User: The target is the protein with UniProt accession C3NG28, possibly a single domain of it. Where does my nanobody sit on it?

Target: MLIIIRPSGEIALKSPRSRRNFEHTLANNIRSVIKEGKIWRSQGVLFLEVNDNNKNIEELSKVFGIASFSPVMSIKSYNNNLEDIINKAKEVFAEIVKGKIFSVRAKRIGSHNFTSLDVQRKVGEALYPFSRGVNLENPEVEVFIEIRNDVAYFYYKIIKGPRGLPVGVAGKTVVLFSGGIDSPVATWMMMKRGSIPVILNFNLGGSVHRKFVLEELSVLRKWSGGHKLKLFIVNGTDVLIKLSQIEKRNRVVMLKRVMYKVAERLCDKANAKSITTGESLSQVSSQTMTNLYVTEYGIKYPIFRPLIGFDKEEIVELARKIGTYEYSIKLPEYCAISTKARTSVELDEVLKDEENLNIDYEKVLENSEVIEI

Starting nanobody: EVQLVESGGGLVQPGGSLRLSCAASGFTFSRYYMSWVRQAPGKGLEWIGRIYTSGDTDYNPSLKSLVTISRDNSKNTLYLQMNSLRAEDTATYYCARYGRYLDDAFDIWGQGTTVTVSS

Here is the predicted structure of the unmutated complex.
Amino acid sequence: MLIIIRPSGEIALKSPRSRRNFEHTLANNIRSVIKEGKIWRSQGVLFLEVNDNNKNIEELSKVFGIASFSPVMSIKSYNNNLEDIINKAKEVFAEIVKGKIFSVRAKRIGSHNFTSLDVQRKVGEALYPFSRGVNLENPEVEVFIEIRNDVAYFYYKIIKGPRGLPVGVAGKTVVLFSGGIDSPVATWMMMKRGSIPVILNFNLGGSVHRKFVLEELSVLRKWSGGHKLKLFIVNGTDVLIKLSQIEKRNRVVMLKRVMYKVAERLCDKANAKSITTGESLSQVSSQTMTNLYVTEYGIKYPIFRPLIGFDKEEIVELARKIGTYEYSIKLPEYCAISTKARTSVELDEVLKDEENLNIDYEKVLENSEVIEI
Amino acid sequence: EVQLVESGGGLVQPGGSLRLSCAASGFTFSRYYMSWVRQAPGKGLEWIGRIYTSGDTDYNPSLKSLVTISRDNSKNTLYLQMNSLRAEDTATYYCARYGRYLDDAFDIWGQGTTVTVSS
């Protein structure tokens, strides 16, 4: 089975040198996911020759950098012979248009003795006897002919890809991954921009927390373009014990500041240039404008919050689509950093508490469990 | 009045075993997760493990093979069994109530019981 793969439009708009690099990364990621296929680049698209099965289609649908793809039939047309194209179109499309209202779309790349309109008219005439009629605006089925130099490609399916950029082109980000609903979605969104996530989990819920985090990462691994996901698990319960010494209203922001500072050390170790969180503005009391300001105060790496403007219901909808939602809802509330009381902090008080606690962030990271998924 | 009172500490030889108890009063014990925490001399607090209302347990991975936490809800008592004790296990051992929310975690503590492991 031959498949035409159309890179995301954003890749097509890059300079020729950048486009070649991004297309190469995309091809490598596809090769990592679809291990027994042949892949090559040609004039702004990728071709994949692979065995026809639903797993390959499903896996290909999760590769960032793909706008769409289509299984195709093809012929080589000596001297741009329109009759050969018409005859092949009848062979491929007769059953597809049978008893249906249809339309024909054609496009051409290269120099030919005919126009795209000539192809549409002649193929339409040839298919009409099998059909119930033609409607260019609202067909029941649309068939496509794409003529690239001396080869014609025939398809009637356009399968949507996830778009975005190939995982690997945008460097690394450390993701603070609680395993609640939001952090897996934030991870997915960073992969969609071509970033490789390095996962940092503060384990607050013991073996139960660890179990569901691993299950969520197994789901996200299907979207990583063949890149393994590196997980660092630190003991968050030891941090919680220390935080029991400070005012309840300050504990959540202080815990997050500890997480950010450990994430800084992991950025240095993993050569990552940013920290990513699943935080959205005003979703909970710890995430007000003031509390977020205090949380990130003095952190040296940029904090990316891809969900900052998202409504909770929008995040849930994405989590269901990605496949992580069913695991996230089973976590104990501590794993999702939830509180009973309202969080209300002041910067000077938080900084004073931080000095007094004197947590050794390097040691917290050094005691981590490291897992590749 | 909510209280947690630890007992069973003392001097024990290396390789020995010890069982600590924590008597709870003033609240519905069976409805709370419970935890053991220790503090070695000159060191910070170290979480040992947690027991859920179901009786299921989670442990600090570094201590998992050395300890067993259990509870008797009819006696309002939490237990910590320690085996193969080493000098580094010398510490004050605390029981603590473990709420469901982050701001209620470790909200009530006992006074602690001291365990000394020495030859």

Advisor: The modelled site includes a helical face with target T237, L240, I241 and S244, nearby K248, R251, V252 and L255, and the stretches 203–208 and 332–341. Numbering is sequential along each chain, with no antibody scheme, so any number above 119 belongs to the target. All structures and binding effects here are computed, not measured.

User: Can I order D103S without worrying about losing binding?

Advisor: No, predicted binding drops. Binder D103, in CDR3, rests against target K248 and T339 and hydrogen-bonds to the backbone of K340 and A341. Serine may be too short to do the same, but the variant has no reliable pose to confirm that.

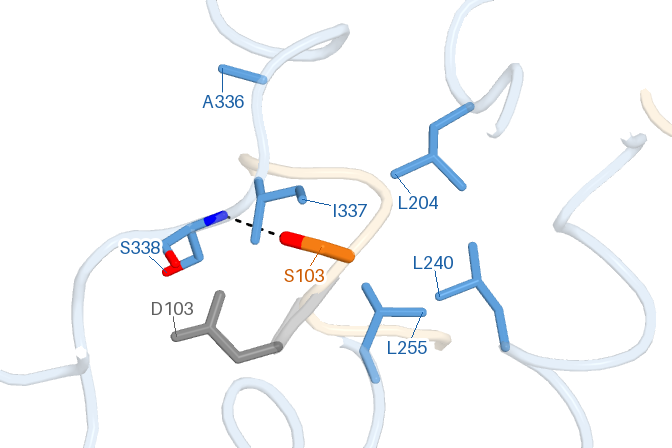
D103S is shown with target L240, I337 and S338, the old binder overlaid on the new pose, with the old side chain gray, the new one orange and target residues blue. Dashes in these pictures mark polar contacts in a single prediction; the text counts only contacts that most of the models share.

User: Does L102I with A105L gain or lose affinity?

Advisor: Neither, by prediction, so the starting design stays. Isoleucine keeps binder 102 against target L240, L255 and I337 and preserves its backbone hydrogen bond with S338. It loses R251, V252 and T339, while both new side chains reach target Y334, so the changes may cancel.

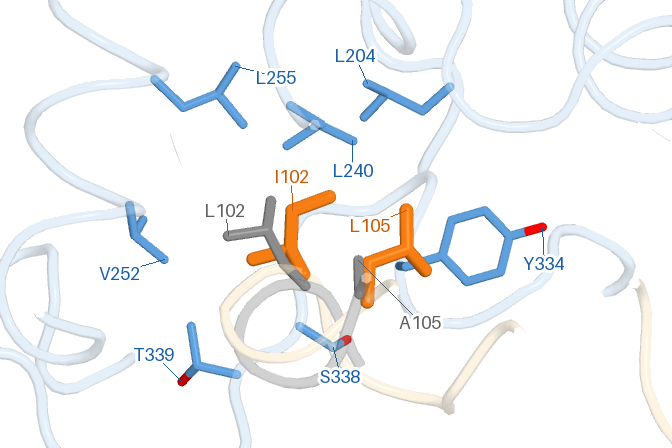
L102I and A105L are shown with target L240, L255 and Y334.

User: With S54E, Y98W and D103S, would the binder hold on more firmly?

Advisor: No, far less firmly in the prediction. Beforehand, binder S54 has no steady contact and Y98 only grazes target L204, L240 and Y334. The variant cannot be placed with confidence. D103S is unfavorable alone, but the other mutations' shares are unknown.

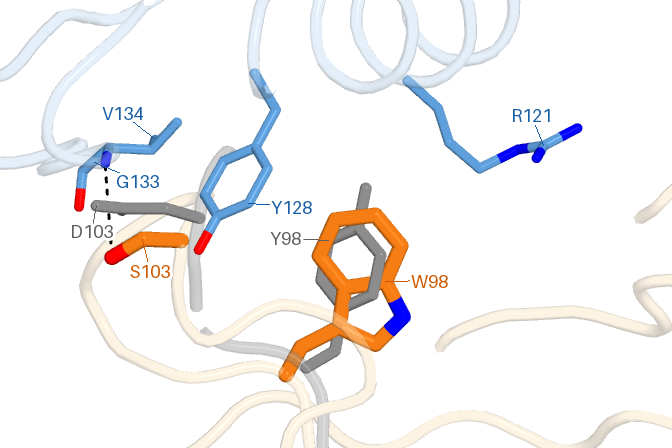
D103S and Y98W are shown with target R121, Y128 and V134, the old binder overlaid on the new pose.

User: Can I order D58H, Y98W and D103E without losing binding?

Advisor: Yes, predicted binding improves greatly, making this the best design so far. In CDR2, H58 trades aspartate's hydrogen bonds to target S207 for bonds to N203 and the backbone of L204 and G206. Binder W98 settles against hydrophobic L240. E103 keeps a negative charge beside target K248 and, perhaps through its longer reach, bonds to T339, while losing the A341 bond. No single mutation can take the credit.

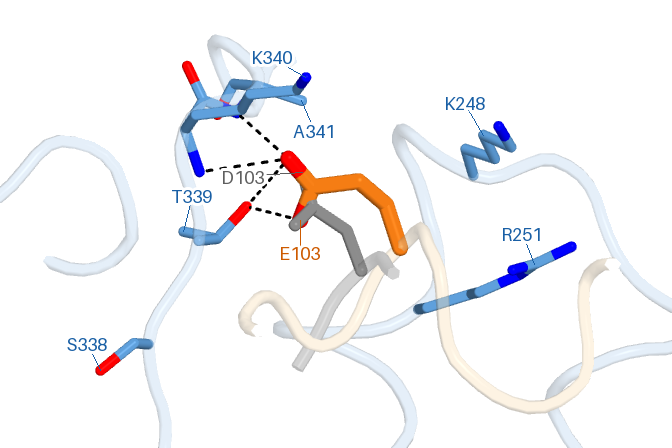
D103E is shown with target K248, R251, T339 and K340.

User: Does affinity rise or fall with H58D, W98M and E103S?

Advisor: Predicted affinity falls sharply. The pose shifts, binder 58 loses steady contact, and M98 only brushes target L240. S103 leaves K248 and T339 for V252 and I337, apparently a poor exchange.

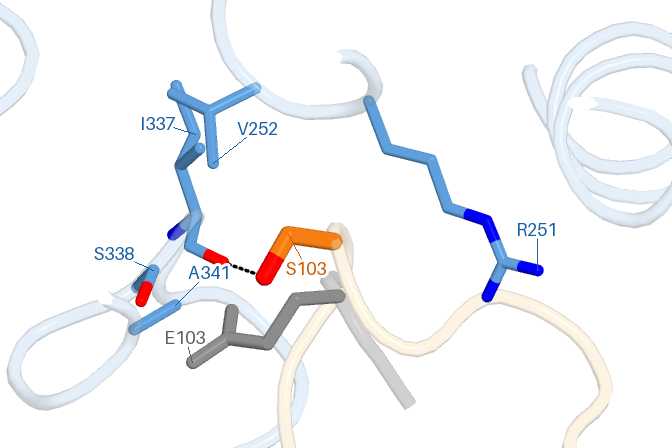
E103S is shown with target R251, V252 and I337, the old binder overlaid on the new pose.

User: Would H58S, W98Y and E103D give a firmer hold?

Advisor: No, a much weaker one is predicted, with no trustworthy pose. This restores the starting residues at binder 98 and 103 and leaves a small serine at 58, which may not replace histidine's hydrogen bonds along target 203–206.

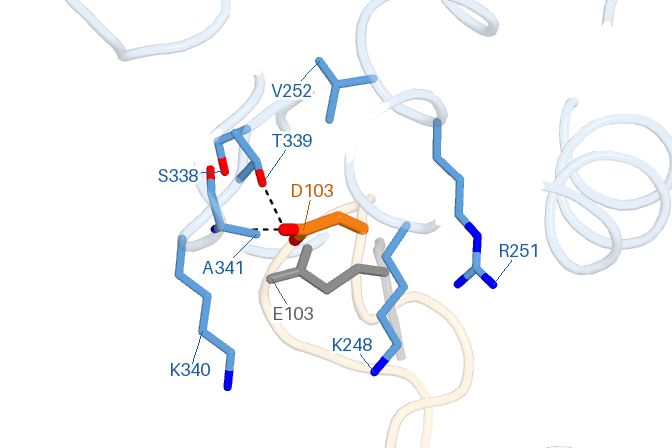
E103D is shown with target K248, T339 and K340.

User: Can I order D56F with F106I and keep binding?

Advisor: No, expect a large drop. Binder D56 hydrogen-bonds to target Y334, which phenylalanine's side chain cannot do; it lies against V208 instead. I106 keeps target I241 but loses L240. Binder Y52 and H58 also lose bonds to the L204 backbone, so a disturbed CDR2 may contribute.

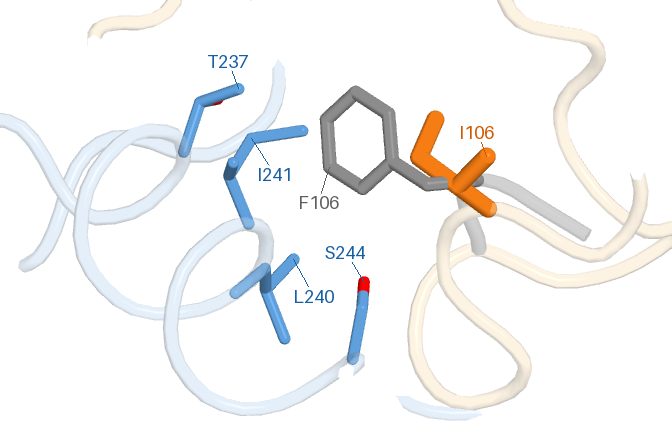
F106I is shown with target L240, I241 and S244.

User: Does the S54T, A105L and F106M variant gain or lose affinity?

Advisor: It gains predicted affinity and becomes the best design so far. Binder T54 hydrogen-bonds to target S207, and L105 nestles against L240 and S244, where alanine hardly reaches the helix. M106 gives up most of phenylalanine's contact. The pose shifts, bringing binder Y33 to target G205 and Y334. Leucine may take over packing from position 106, though the mutations are not separated.

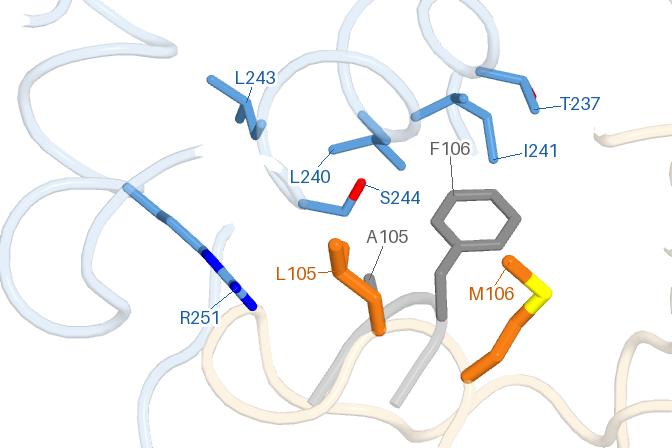
A105L and F106M are shown with target L240, I241 and S244.

User: With R50Y, L102I and M106F, would the hold be firmer?

Advisor: No, the predicted hold is weaker. Binder R50 hydrogen-bonds to target T237 and the L204 backbone, whereas tyrosine bonds to N235 and D238. I102 and F106 add hydrophobic contact, but binder Y33 loses G205 and Y334. The lost contacts may matter more than the added ones.

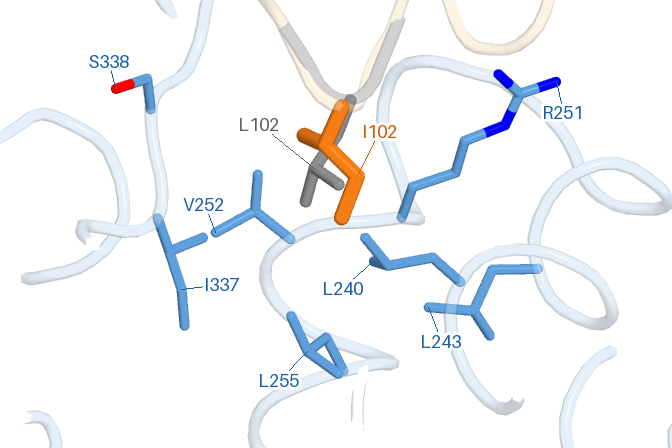
L102I is shown with target L240, V252 and L255.

User: Can I order M106F alone without losing binding?

Advisor: No, predicted binding drops steeply. Phenylalanine presses on target I241 and S244, while methionine only skims I241. However, binder R50 loses its bond to T237, and Y33 again loses G205 and Y334. The rigid ring may nudge this design away from those contacts.

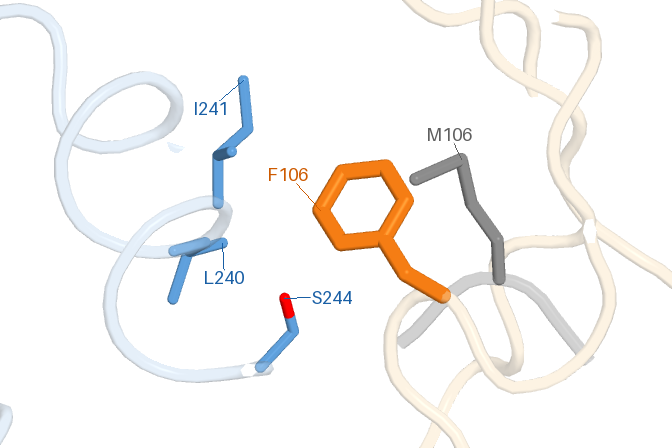
M106F is shown with target L240, I241 and S244.

User: Does G99S gain or lose affinity?

Advisor: It gains in the prediction and is carried forward as the best design so far. Like glycine, binder S99 only grazes target Y334, so direct contact does not explain it. Elsewhere, binder L102 gains L255, E103 bonds to T339 and L105 reaches L243, though T54 loses its S207 bond. Serine, being less flexible, may steady CDR3.

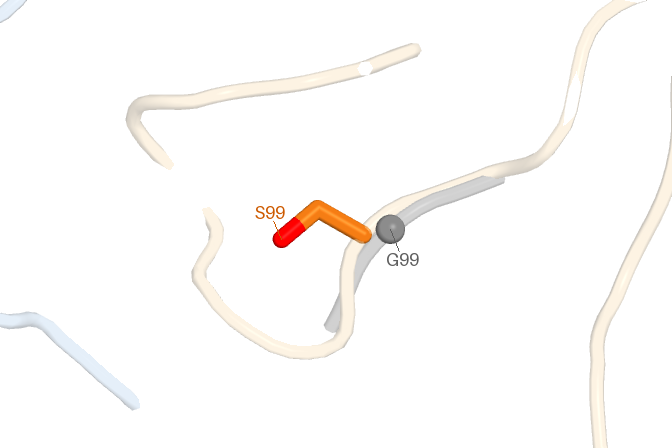
G99S is shown with no target residue close enough to draw.

User: Would L102I with M106F hold the target more firmly?

Advisor: No, about as firmly by prediction, so neither is kept. Binder I102 retains leucine's contacts except target R251, and F106 rests on I241. The contacts do not explain why phenylalanine is tolerated here; either S99 or I102 might accommodate it.

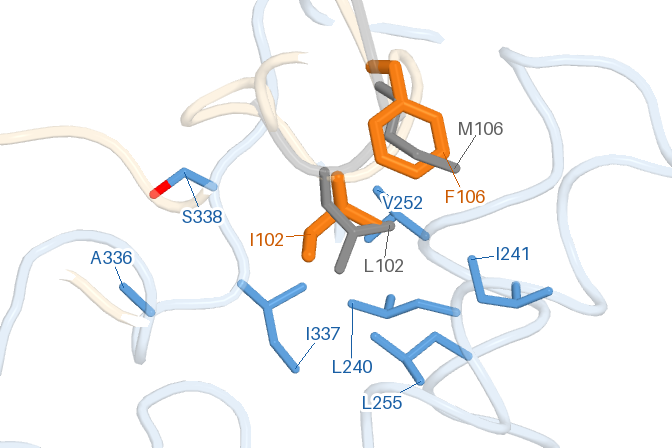
L102I and M106F are shown with target L240, I241, V252 and L255.

User: Can I order M106W without risking binding?

Advisor: No, a large loss is predicted. Binder M106 sits lightly by target I241, and tryptophan may be too bulky there. With no dependable pose, that remains an inference.

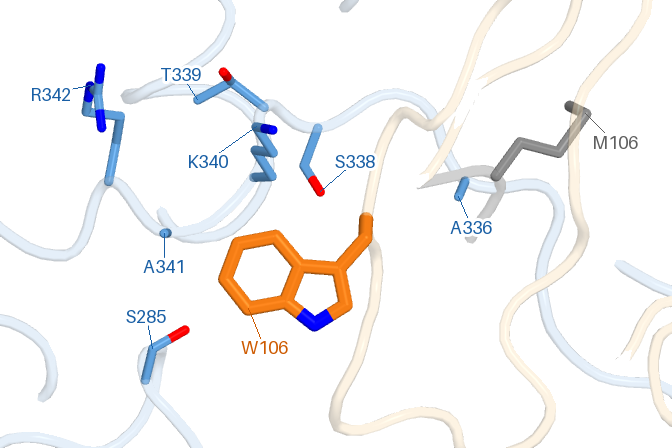
M106W is shown with target S338, T339 and K340, the old binder overlaid on the new pose.

User: Does D104W raise or lower affinity?

Advisor: It lowers predicted affinity greatly. Binder D104 forms salt bridges with target K248 and K340, which uncharged tryptophan cannot make. That is a plausible cause, although the variant's placement is uncertain.

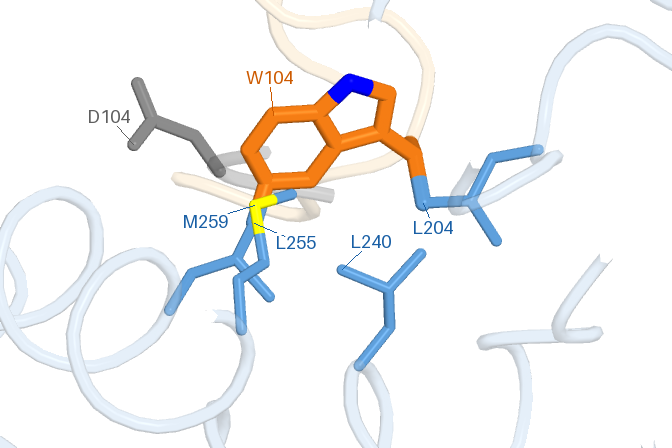
D104W is shown with target L204, L240 and L255, the old binder overlaid on the new pose.

User: With S99 now present, would R50Y, L102I and M106F hold more firmly?

Advisor: No, less firmly in the prediction. Binder Y50 again swaps hydrogen bonds to target L204 and T237 for N235 and D238. I102 keeps most of its contacts, while F106 has no steady partner. Since L102I with M106F is about neutral in this design, R50Y is the likely cause.

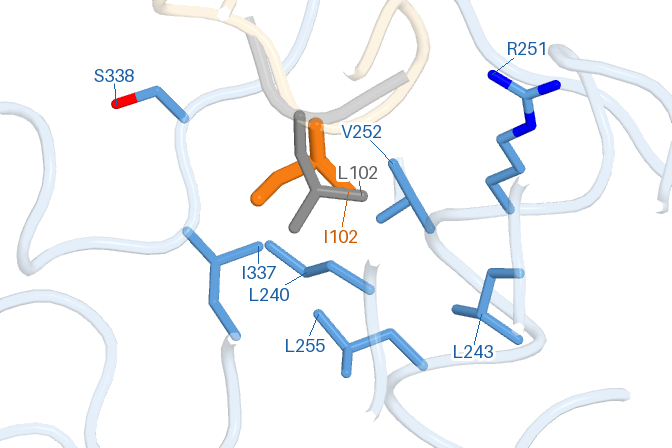
L102I is shown with target L240, L255 and I337.

User: Which design comes out best, and what does this target want?

Advisor: The best carries S54T, D58H, Y98W, G99S, D103E, A105L and F106M. It has a confidently modelled interface and is predicted to bind far better than the start.

Final nanobody: EVQLVESGGGLVQPGGSLRLSCAASGFTFSRYYMSWVRQAPGKGLEWIGRIYTTGDTHYNPSLKSLVTISRDNSKNTLYLQMNSLRAEDTATYYCARWSRYLEDLMDIWGQGTTVTVSS

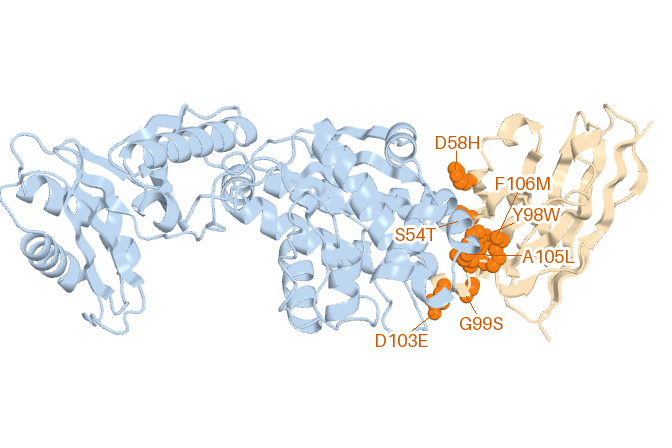
The final complex is shown with the target pale blue, the binder pale orange and side chains that differ from the start as orange spheres.

The predictions favor a CDR3 that combines hydrophobic packing with negative charge. Binder W98, L102 and L105 gather around target L240, with L102 also reaching V252 and L255 and pairing with the S338 backbone. Isoleucine appears tolerable at 102. Acidic E103 and D104 suit the region around target K248 and K340, and serine is preferred to glycine at binder 99.

In CDR2, they favor side chains that hydrogen-bond: in the final model, binder R50 and Y52 engage target T237, D56 engages S207, and H58 engages D238. The support for D56, H58, W98 and L105 comes only from combined mutations.

They disfavor serine at binder 103, tryptophan at 104 or 106, and probably tyrosine at 50. Methionine is the safer choice at 106, where phenylalanine's effect depends on the surrounding sequence, even when it touches more of the target.